# Fitting a nanobody to a Sphingomonadales PH domain-containing protein

How can one binder satisfy both the polar backbone of a strand and a helix where greasy and charged side chains sit together? That is the problem posed by this site on a Pleckstrin Homology (PH) domain-containing protein from Sphingomonadales.

Target: MGDELRRMLLAGERVLWEGQPYTGLILRPIEAFLIPFSLLWGGFAVFWNASVWMVDQNSAALPFKLFGLPFLIAGLYITFGRFLVDAAIRKRLRYAVTDRRILIYKDGRGSTVKSVDIHRLPYIDLSERSDATGTIRFGAATSLFNGQSFGIWQPTFDAVPQFLRIPNVRFVYDLIQKQTER

Starting nanobody: QVQLQESGGGLVQAGGSLRLSCTTSGFDSDINFMSWFRQAPGEEREFVGAIVIDLDFTYYADSVKGRFTISRDNAKNTFYLQMNSLKTEDTAVYYCAASIYFSGDVDSASTVKYWGQGTQVTVSS

Predicted structure:
């Protein structure tokens, strides 16, 4: 048990399970859609910038040349960067289930803590893979109309609290369900 | 300091049943669950099942699910493994374990704080 987790515990609160998400590359089904899109964006951005910088030798066109750079940066991020940033964030993420609540926090400096009371969980969505790893989403009470805007691109930007691809996901799900019955 | 003592091992025919007992002495407030592991000759220890202290919640390895049942008697500080429909591949030394909490991989021995001495279970064909 890490020192950060001990500092967050209430008096008499016991940790039942602790874990972290899979730290490797995560490919979601939506990637079948997002990856082709990102390649088209990135490809066009490279083509635009290569064409503008190679052909135009006039310094008066500098604002025009600079216009394409934000698009190239965005293309690099959505093609490659989002996977790297997502994995880096997941390496710092830590999960805990206690006898009173669900904790999602970042290990190390500048930690943020998401805490969800076990008895205030309005919805639990289980997604289990064939290797027994999976994701548990703790749904929000509000409409999800606006809750997924950045989470579409990478799971770590999703505002909905979740345990991202943890081992033995069925065990953790059953443990949480047992806690809600108390 | 907690001491664990297994008993109830022995020889049984395939298809038979056997109940192992693990008696605990001492106290440790950090212990969250009790578990059973087994080790066949020449193999690593394998998780069998666990029971979360203070919850009516048990968890079993896939190889034994439906055949083995874990229970606890708080009055006797004793925790049981009921093994039914035994198979020859269940032959192993069975260990009682006390653990601080589950960590990531629930079937990992890394969270075990106290081990018992083990009891031999042999299933003959």
């Amino acid at each position: 048990m890490g020192d950060e987790l001990r500092r967050m515990l209430l008096a008499g609160e016991r940790v039942l399970w602790e874990g972290q998400p899979y730290t490797g590359l995560i490919l979601r089904p939506i990637e079948a859609f997002l990856i082709p899109f990102s390649l088209l964006w990135g490809g066009f951005a490279v083509f635009w910038n290569a064409s503008v910088w190679m052909v135009d030798q006039n310094s008066a066109a500098l604002p025009f040349k600079l216009f394409g750079l934000p698009f190239l940066i965005a293309g690099l991020y959505i093609t490659f960067g989002r996977f790297l940033v997502d994995a880096a964030i997941r390496k710092r993420l830590r999960y805990a289930v206690t006898d009173r609540r669900i904790l999602i926090y970042k290990d190390g400096r500048g930690s943020t803590v998401k805490s969800v009371d076990i008895h205030r969980l309005p919805y639990i969505d289980l997604s289990e893979r064939s290797d027994a790893t999976g994701t548990i989403r703790f749904g929000a009470a509000t409409s999800l109309f606006n809750g997924q805007s950045f989470g579409i691109w990478q799971p770590t930007f999703d505002a909905v609290p979740q345990f991202l691809r943890i081992p033995n996901v069925r065990f953790v799900y059953d443990l949480i369900q047992k806690q809600t019955e108390r | 300091q907690v001491q664990l003592q297994e008993s109830g091992g022995g020889l049984v025919q395939a298809g038979g049943s056997l109940r192992l007992s693990c008696t605990t002495s001492g106290f440790d407030s950090d212990i969250n669950f009790m578990s059973w592991f087994r080790q066949a000759p020449g193999e690593e220890r394998e998780f069998v099942g666990a029971i979360v202290i203070d919850l009516d919640f048990t968890y079993y390895a896939d190889s034994v699910k439906g055949r083995f049942t874990i229970s606890r008697d708080n009055a006797k500080n004793t925790f049981y493994l009921q093994m039914n429909s035994l198979k020859t591949e269940d032959t192993a030394v069975y260990y009682c374990a006390a653990s601080i909490y589950f960590s990531g991989d629930v079937d990992s021995a890394s969270t075990v704080k106290y081990w018992g001495q083990g009891t031999q279970v042999t299933v003959s064909s």

All structures and outcomes here are computed, and none has been checked by experiment. Numbering is sequential along each chain, not an antibody scheme.

At the start, the binder's CDR3 pairs its backbone with target strand residues L16 and E18. CDR2 rests on the target helix bearing F171 and L175, while CDR1 meets target loop residue R14.

## N32F, F57Y and G104E

Problem: Do these substitutions compromise predicted binding relative to the start?

Solution: Yes, they compromise it. Originally, binder N32 hydrogen-bonds to target R14 and V15, binder F57 lies against the helix, and binder G104 pairs with the strand. The new design has no reliable placement, and no single substitution can be blamed. The start remains the current lead.

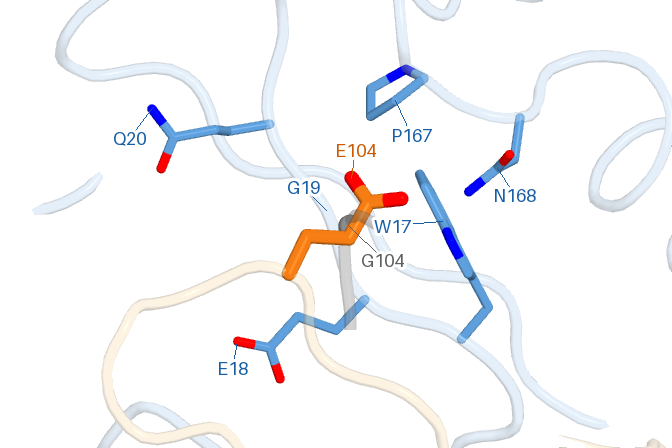
G104E near target E18 and N168, with old side chains gray, new ones orange and target residues blue. These views use one predicted model apiece and draw its polar contacts as dashes; the text follows the consensus of the predictions, so the two can differ.

## N32L, F102L and G104D

Problem: Is this trio deleterious to predicted binding?

Solution: Yes, deleterious. Binder L102 keeps the phenylalanine's partners, and D104 adds contacts, including a hydrogen bond to target Q20. However, binder L32 cannot make asparagine's side-chain hydrogen bonds, and bonds to target K178 and N168 vanish elsewhere. These losses may outweigh the gains.

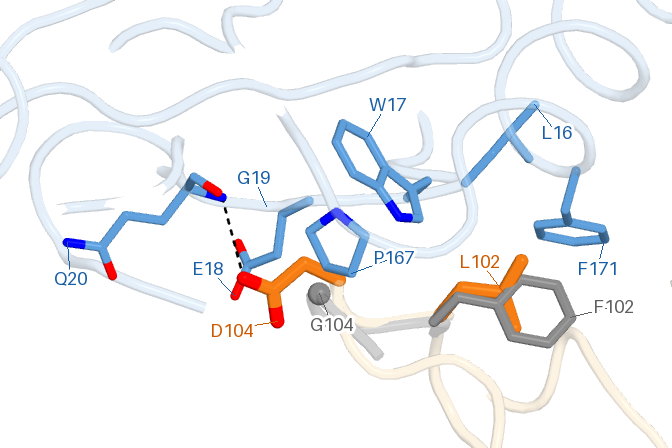
G104D and F102L beside target W17, E18 and F171.

## N32Y, Y101G and G104I

Problem: How does predicted binding shift, if at all, with these substitutions?

Solution: It shifts far downward, and the binder's position becomes uncertain. Glycine removes the CDR3 ring that lay against target M1, L16 and E18, while isoleucine adds bulk beside the strand. Either could contribute, as could the CDR1 tyrosine.

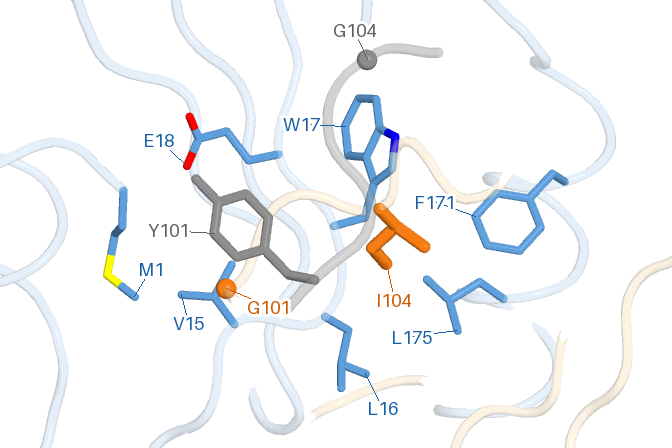
G104I and Y101G, overlaid on the earlier pose, near target L16 and E18.

## G104S

Problem: Does G104S compromise modelled binding relative to the current lead?

Solution: No, it roughly matches it. Serine keeps the backbone pairing with target E18 and gains a hydrogen bond to target N168 as binder V106 loses one. A small side chain apparently fits, but the lead keeps glycine.

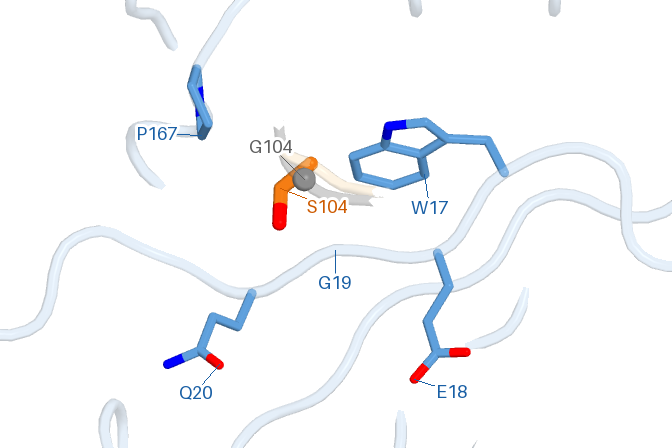
G104S beside target W17, E18 and P167.

## Y101L

Problem: Is Y101L predicted to be deleterious to binding?

Solution: Yes, deleterious. The CDR3 tyrosine hydrogen-bonds to the backbone of target M1 and covers part of the strand. Leucine lacks both hydroxyl and flat ring, a plausible explanation, although its own contacts cannot be assigned.

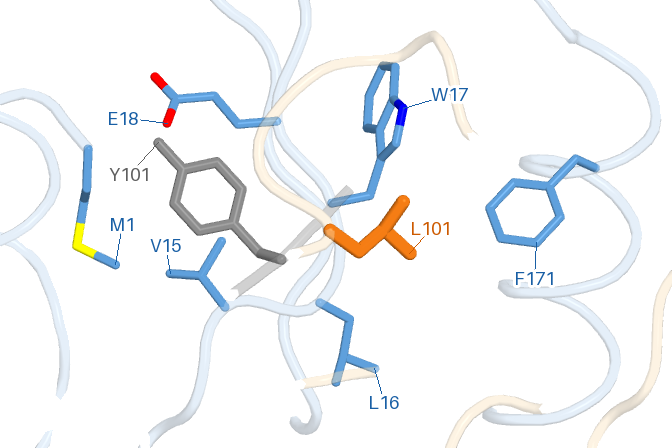
Y101L near target M1, L16 and E18.

## F57N

Problem: Which way, if any, does F57N move predicted binding?

Solution: Sharply downward. The CDR2 phenylalanine rests against target F171, D174, L175 and K178, whereas the asparagine design finds no dependable pose. A short polar amide probably covers the helix's hydrocarbon surface poorly.

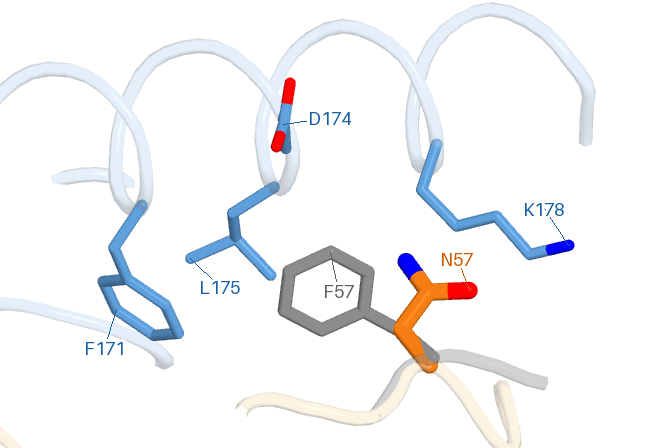
F57N, overlaid on the earlier pose, beside target F171 and L175.

## I53Y, Y59V and V106L

Problem: Does this combination compromise predicted binding?

Solution: Yes, it does. In the lead, binder Y59 and V106 both touch target F171, while binder I53 has no lasting contact. Disturbed packing around that ring is possible, but the new complex is too uncertain to tell.

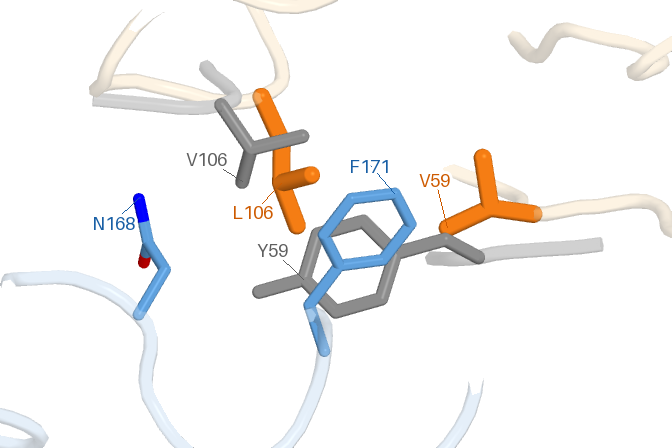
V106L and Y59V beside target N168 and F171.

## F57L

Problem: Is F57L deleterious to modelled binding?

Solution: No, it is advantageous, and this design becomes the current lead. Leucine retains target F171, D174 and L175 but leaves K178. Binder V52 now reaches target F171, and binder Y59 hydrogen-bonds to target N168, although backbone bonds to target R14 and K178 disappear. Leucine may let CDR2 settle differently while supplying the nonpolar surface that asparagine lacks.

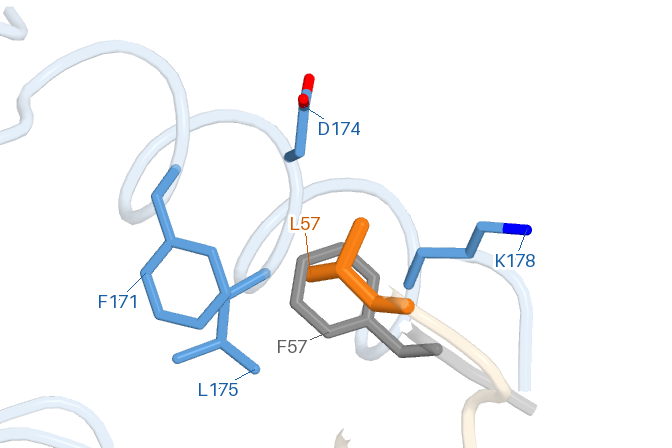
F57L beside target F171, D174, L175 and K178.

## L55K

Problem: How does predicted binding respond, if at all, to L55K?

Solution: It shifts downward. This CDR2 leucine lies against target K178 and R182, whereas lysine only grazes target K178 and Q179. Binder N32 also loses its bond to target V15. Repulsion between positive charges is a likely cause.

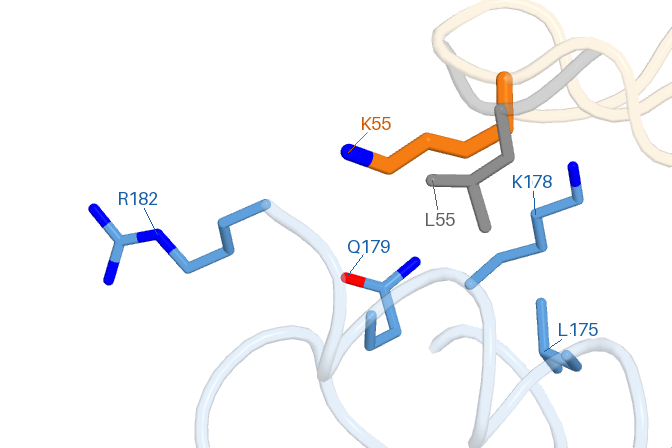
L55K near target K178, Q179 and R182.

## N32F, Y101V and D105L

Problem: Do these substitutions compromise computed binding?

Solution: Yes, severely, and no trustworthy complex emerges. They remove the amide that bonds to target R14 and V15, the ring against target L16, and an aspartate skimming target P167 and N168. Their separate costs are unknown.

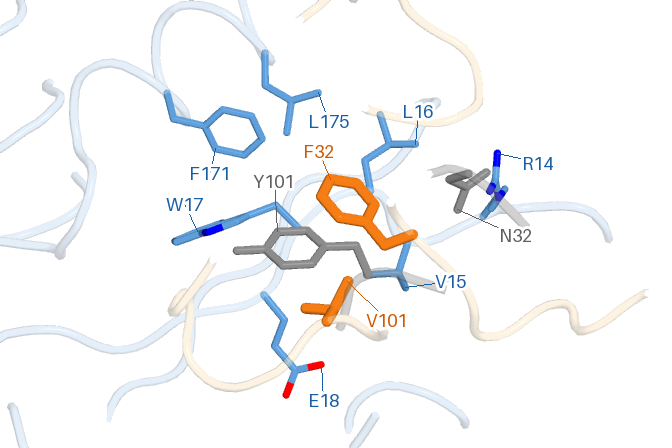
Y101V and N32F near target R14, V15 and L16.

## I31L

Problem: Is I31L deleterious to predicted binding?

Solution: No, it is about neutral, and the lead is unchanged. This CDR1 isoleucine has no stable contact, and leucine only brushes target R14, so little seems to depend on where the side chain branches.

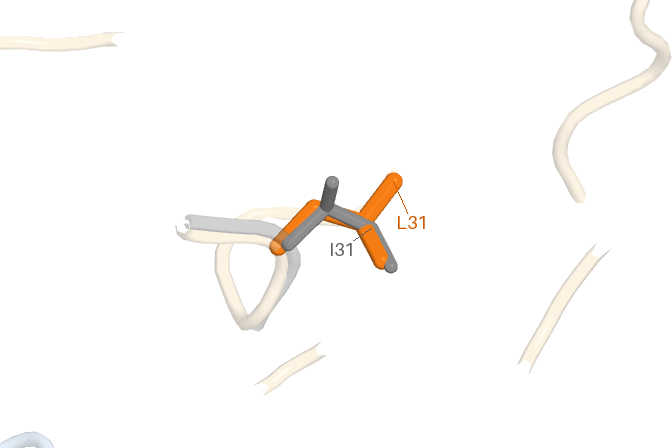
I31L, with no target residue close enough to draw.

## N32L, S103K and V106P

Problem: How does modelled binding shift, if at all, with this trio?

Solution: It shifts upward, and all three join the current lead. Binder L32 gives up hydrogen bonds but stays against target L16. In CDR3, K103 rests on target E18, which serine scarcely reached, and binder P106 keeps valine's contacts with target N168 and F171. Binder V52 loses its contact with that ring.

Lysine's length and charge may suit the glutamate, and proline may stiffen the loop. None is tested alone, however, and N32L also appeared in a poorer design.

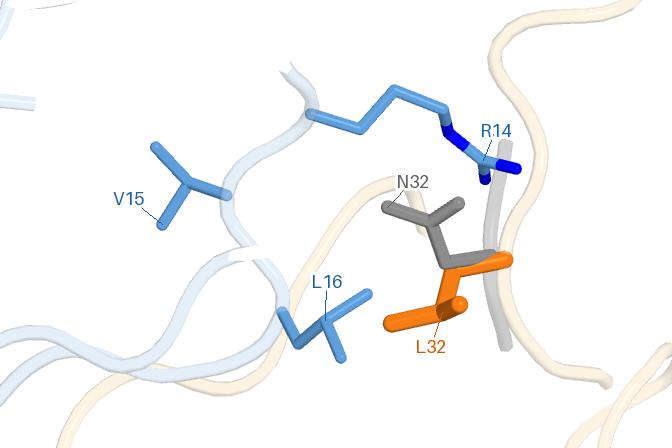
N32L beside target R14, V15 and L16.

## K113D

Problem: Does K113D compromise predicted binding relative to the current lead?

Solution: Yes, it compromises it. Neither residue at this CDR3 position steadily touches the target, and binder V52 even regains target F171. The contacts do not explain the decline.

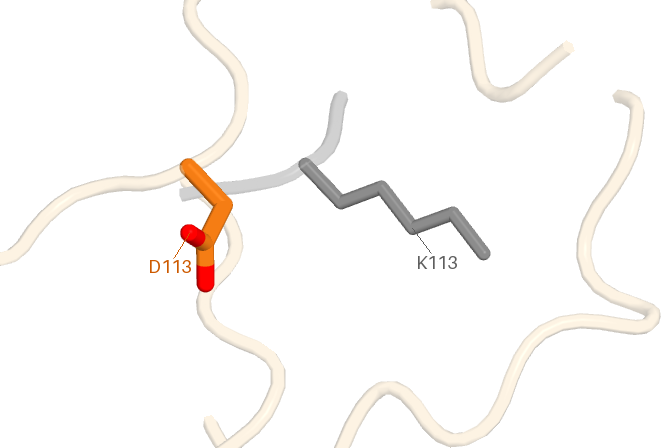
K113D, with no target residue in drawing range.

## D28T, I100F and D107G

Problem: Is this set expected to be deleterious to binding?

Solution: No, it is essentially neutral, and the lead stands. Binder positions 28 and 107 make no lasting contact, and phenylalanine at 100 merely grazes target V15, as isoleucine does. Binder V52 again reaches target F171.

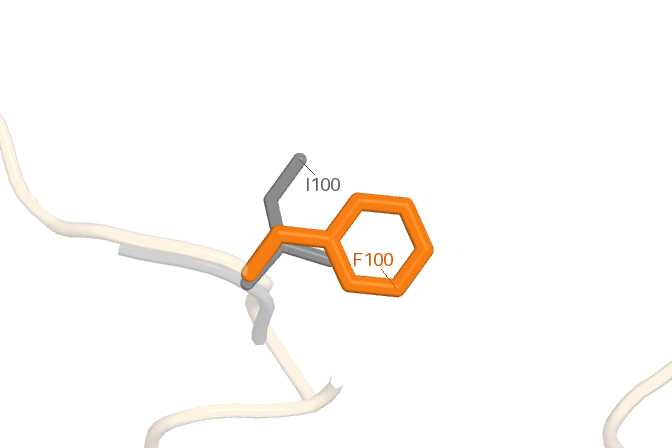
I100F, with no target residue near enough to show.

## D28T, I100F and K113D

Problem: Where, if anywhere, does this combination move predicted binding?

Solution: Downward, with much the same contacts as the previous design. K113D is the natural suspect because it is unfavorable alone, though the mechanism remains unclear.

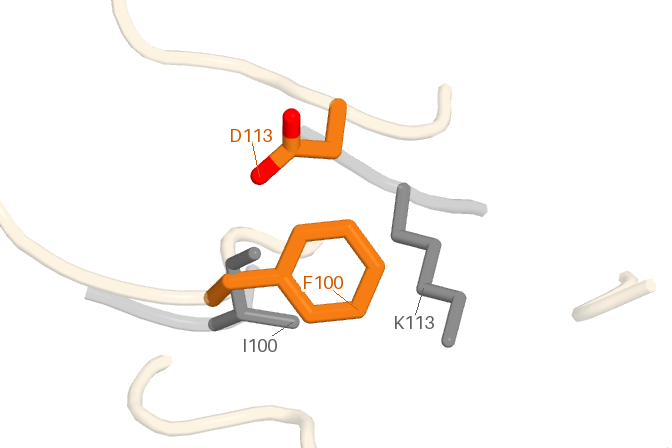
I100F and K113D, with no target residue in range.

## S99G, D107G and T111N

Problem: Do these CDR3 substitutions compromise modelled binding?

Solution: No, they improve it, and all three are carried forward. None steadily touches the target, but binder V52 now nestles against both F171 and L175 of the target. The substitutions may act indirectly through loop shape. Contact with target F171 alone seems insufficient, since it also returned in designs that did not improve.

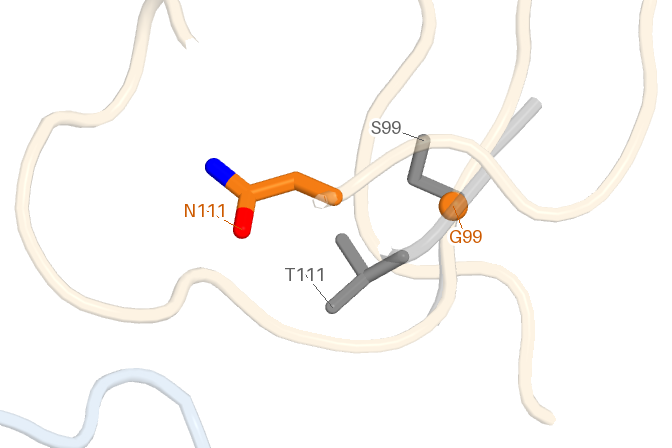
S99G and T111N, with no target residue close enough to appear.

## L32I, L57H and Y101V

Problem: Are these substitutions deleterious to predicted binding?

Solution: Yes, deleterious. Histidine trades target F171, D174 and L175 for K178, and binder V52 also leaves the helix. Valine still touches the strand but loses tyrosine's hydrogen bonds to target M1 and E18. Isoleucine keeps target L16 but not R14. Binder D54 gains a salt bridge and binder S29 a hydrogen bond to target R14, apparently too little to compensate.

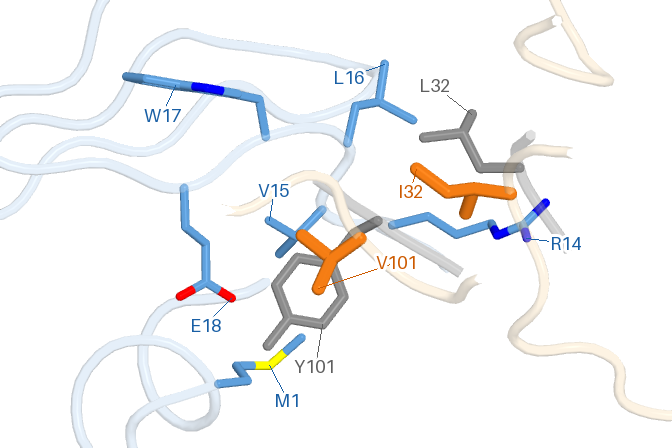
Y101V and L32I near target M1, R14, L16 and E18.

## What this target wants

The best design carries N32L, F57L, S99G, S103K, V106P, D107G and T111N. Its interface is confidently modelled, and its predicted binding is far better than the start's.

Final sequence: QVQLQESGGGLVQAGGSLRLSCTTSGFDSDILFMSWFRQAPGEEREFVGAIVIDLDLTYYADSVKGRFTISRDNAKNTFYLQMNSLKTEDTAVYYCAAGIYFKGDPGSASNVKYWGQGTQVTVSS

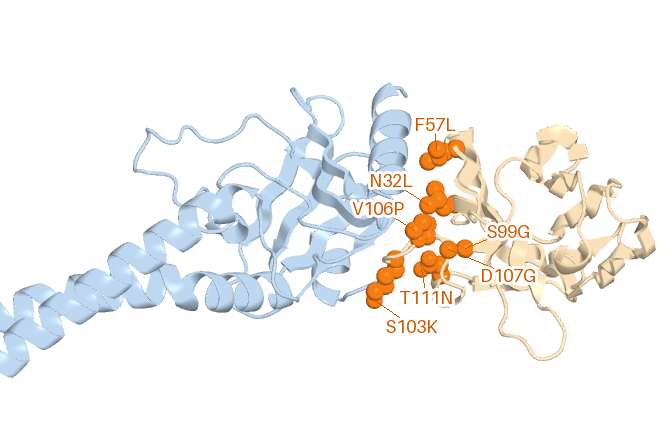
The final complex, with the target pale blue, the binder pale orange and changed side chains as orange spheres.

Against the target helix, the predictions favor nonpolar, aliphatic binder residues: V52, L55 and especially L57. Binder Y59, F102 and P106 complete the packing around target F171. Along the strand, they favor tyrosine at binder position 101, backbone pairing through 102 and 104, and glycine or serine at 104. The other retained substitutions, including L32 and K103, have support only in groups.

The predictions disfavor asparagine at binder position 57, lysine at 55 beside the target's positive charges, loss of the tyrosine at 101, and aspartate at 113.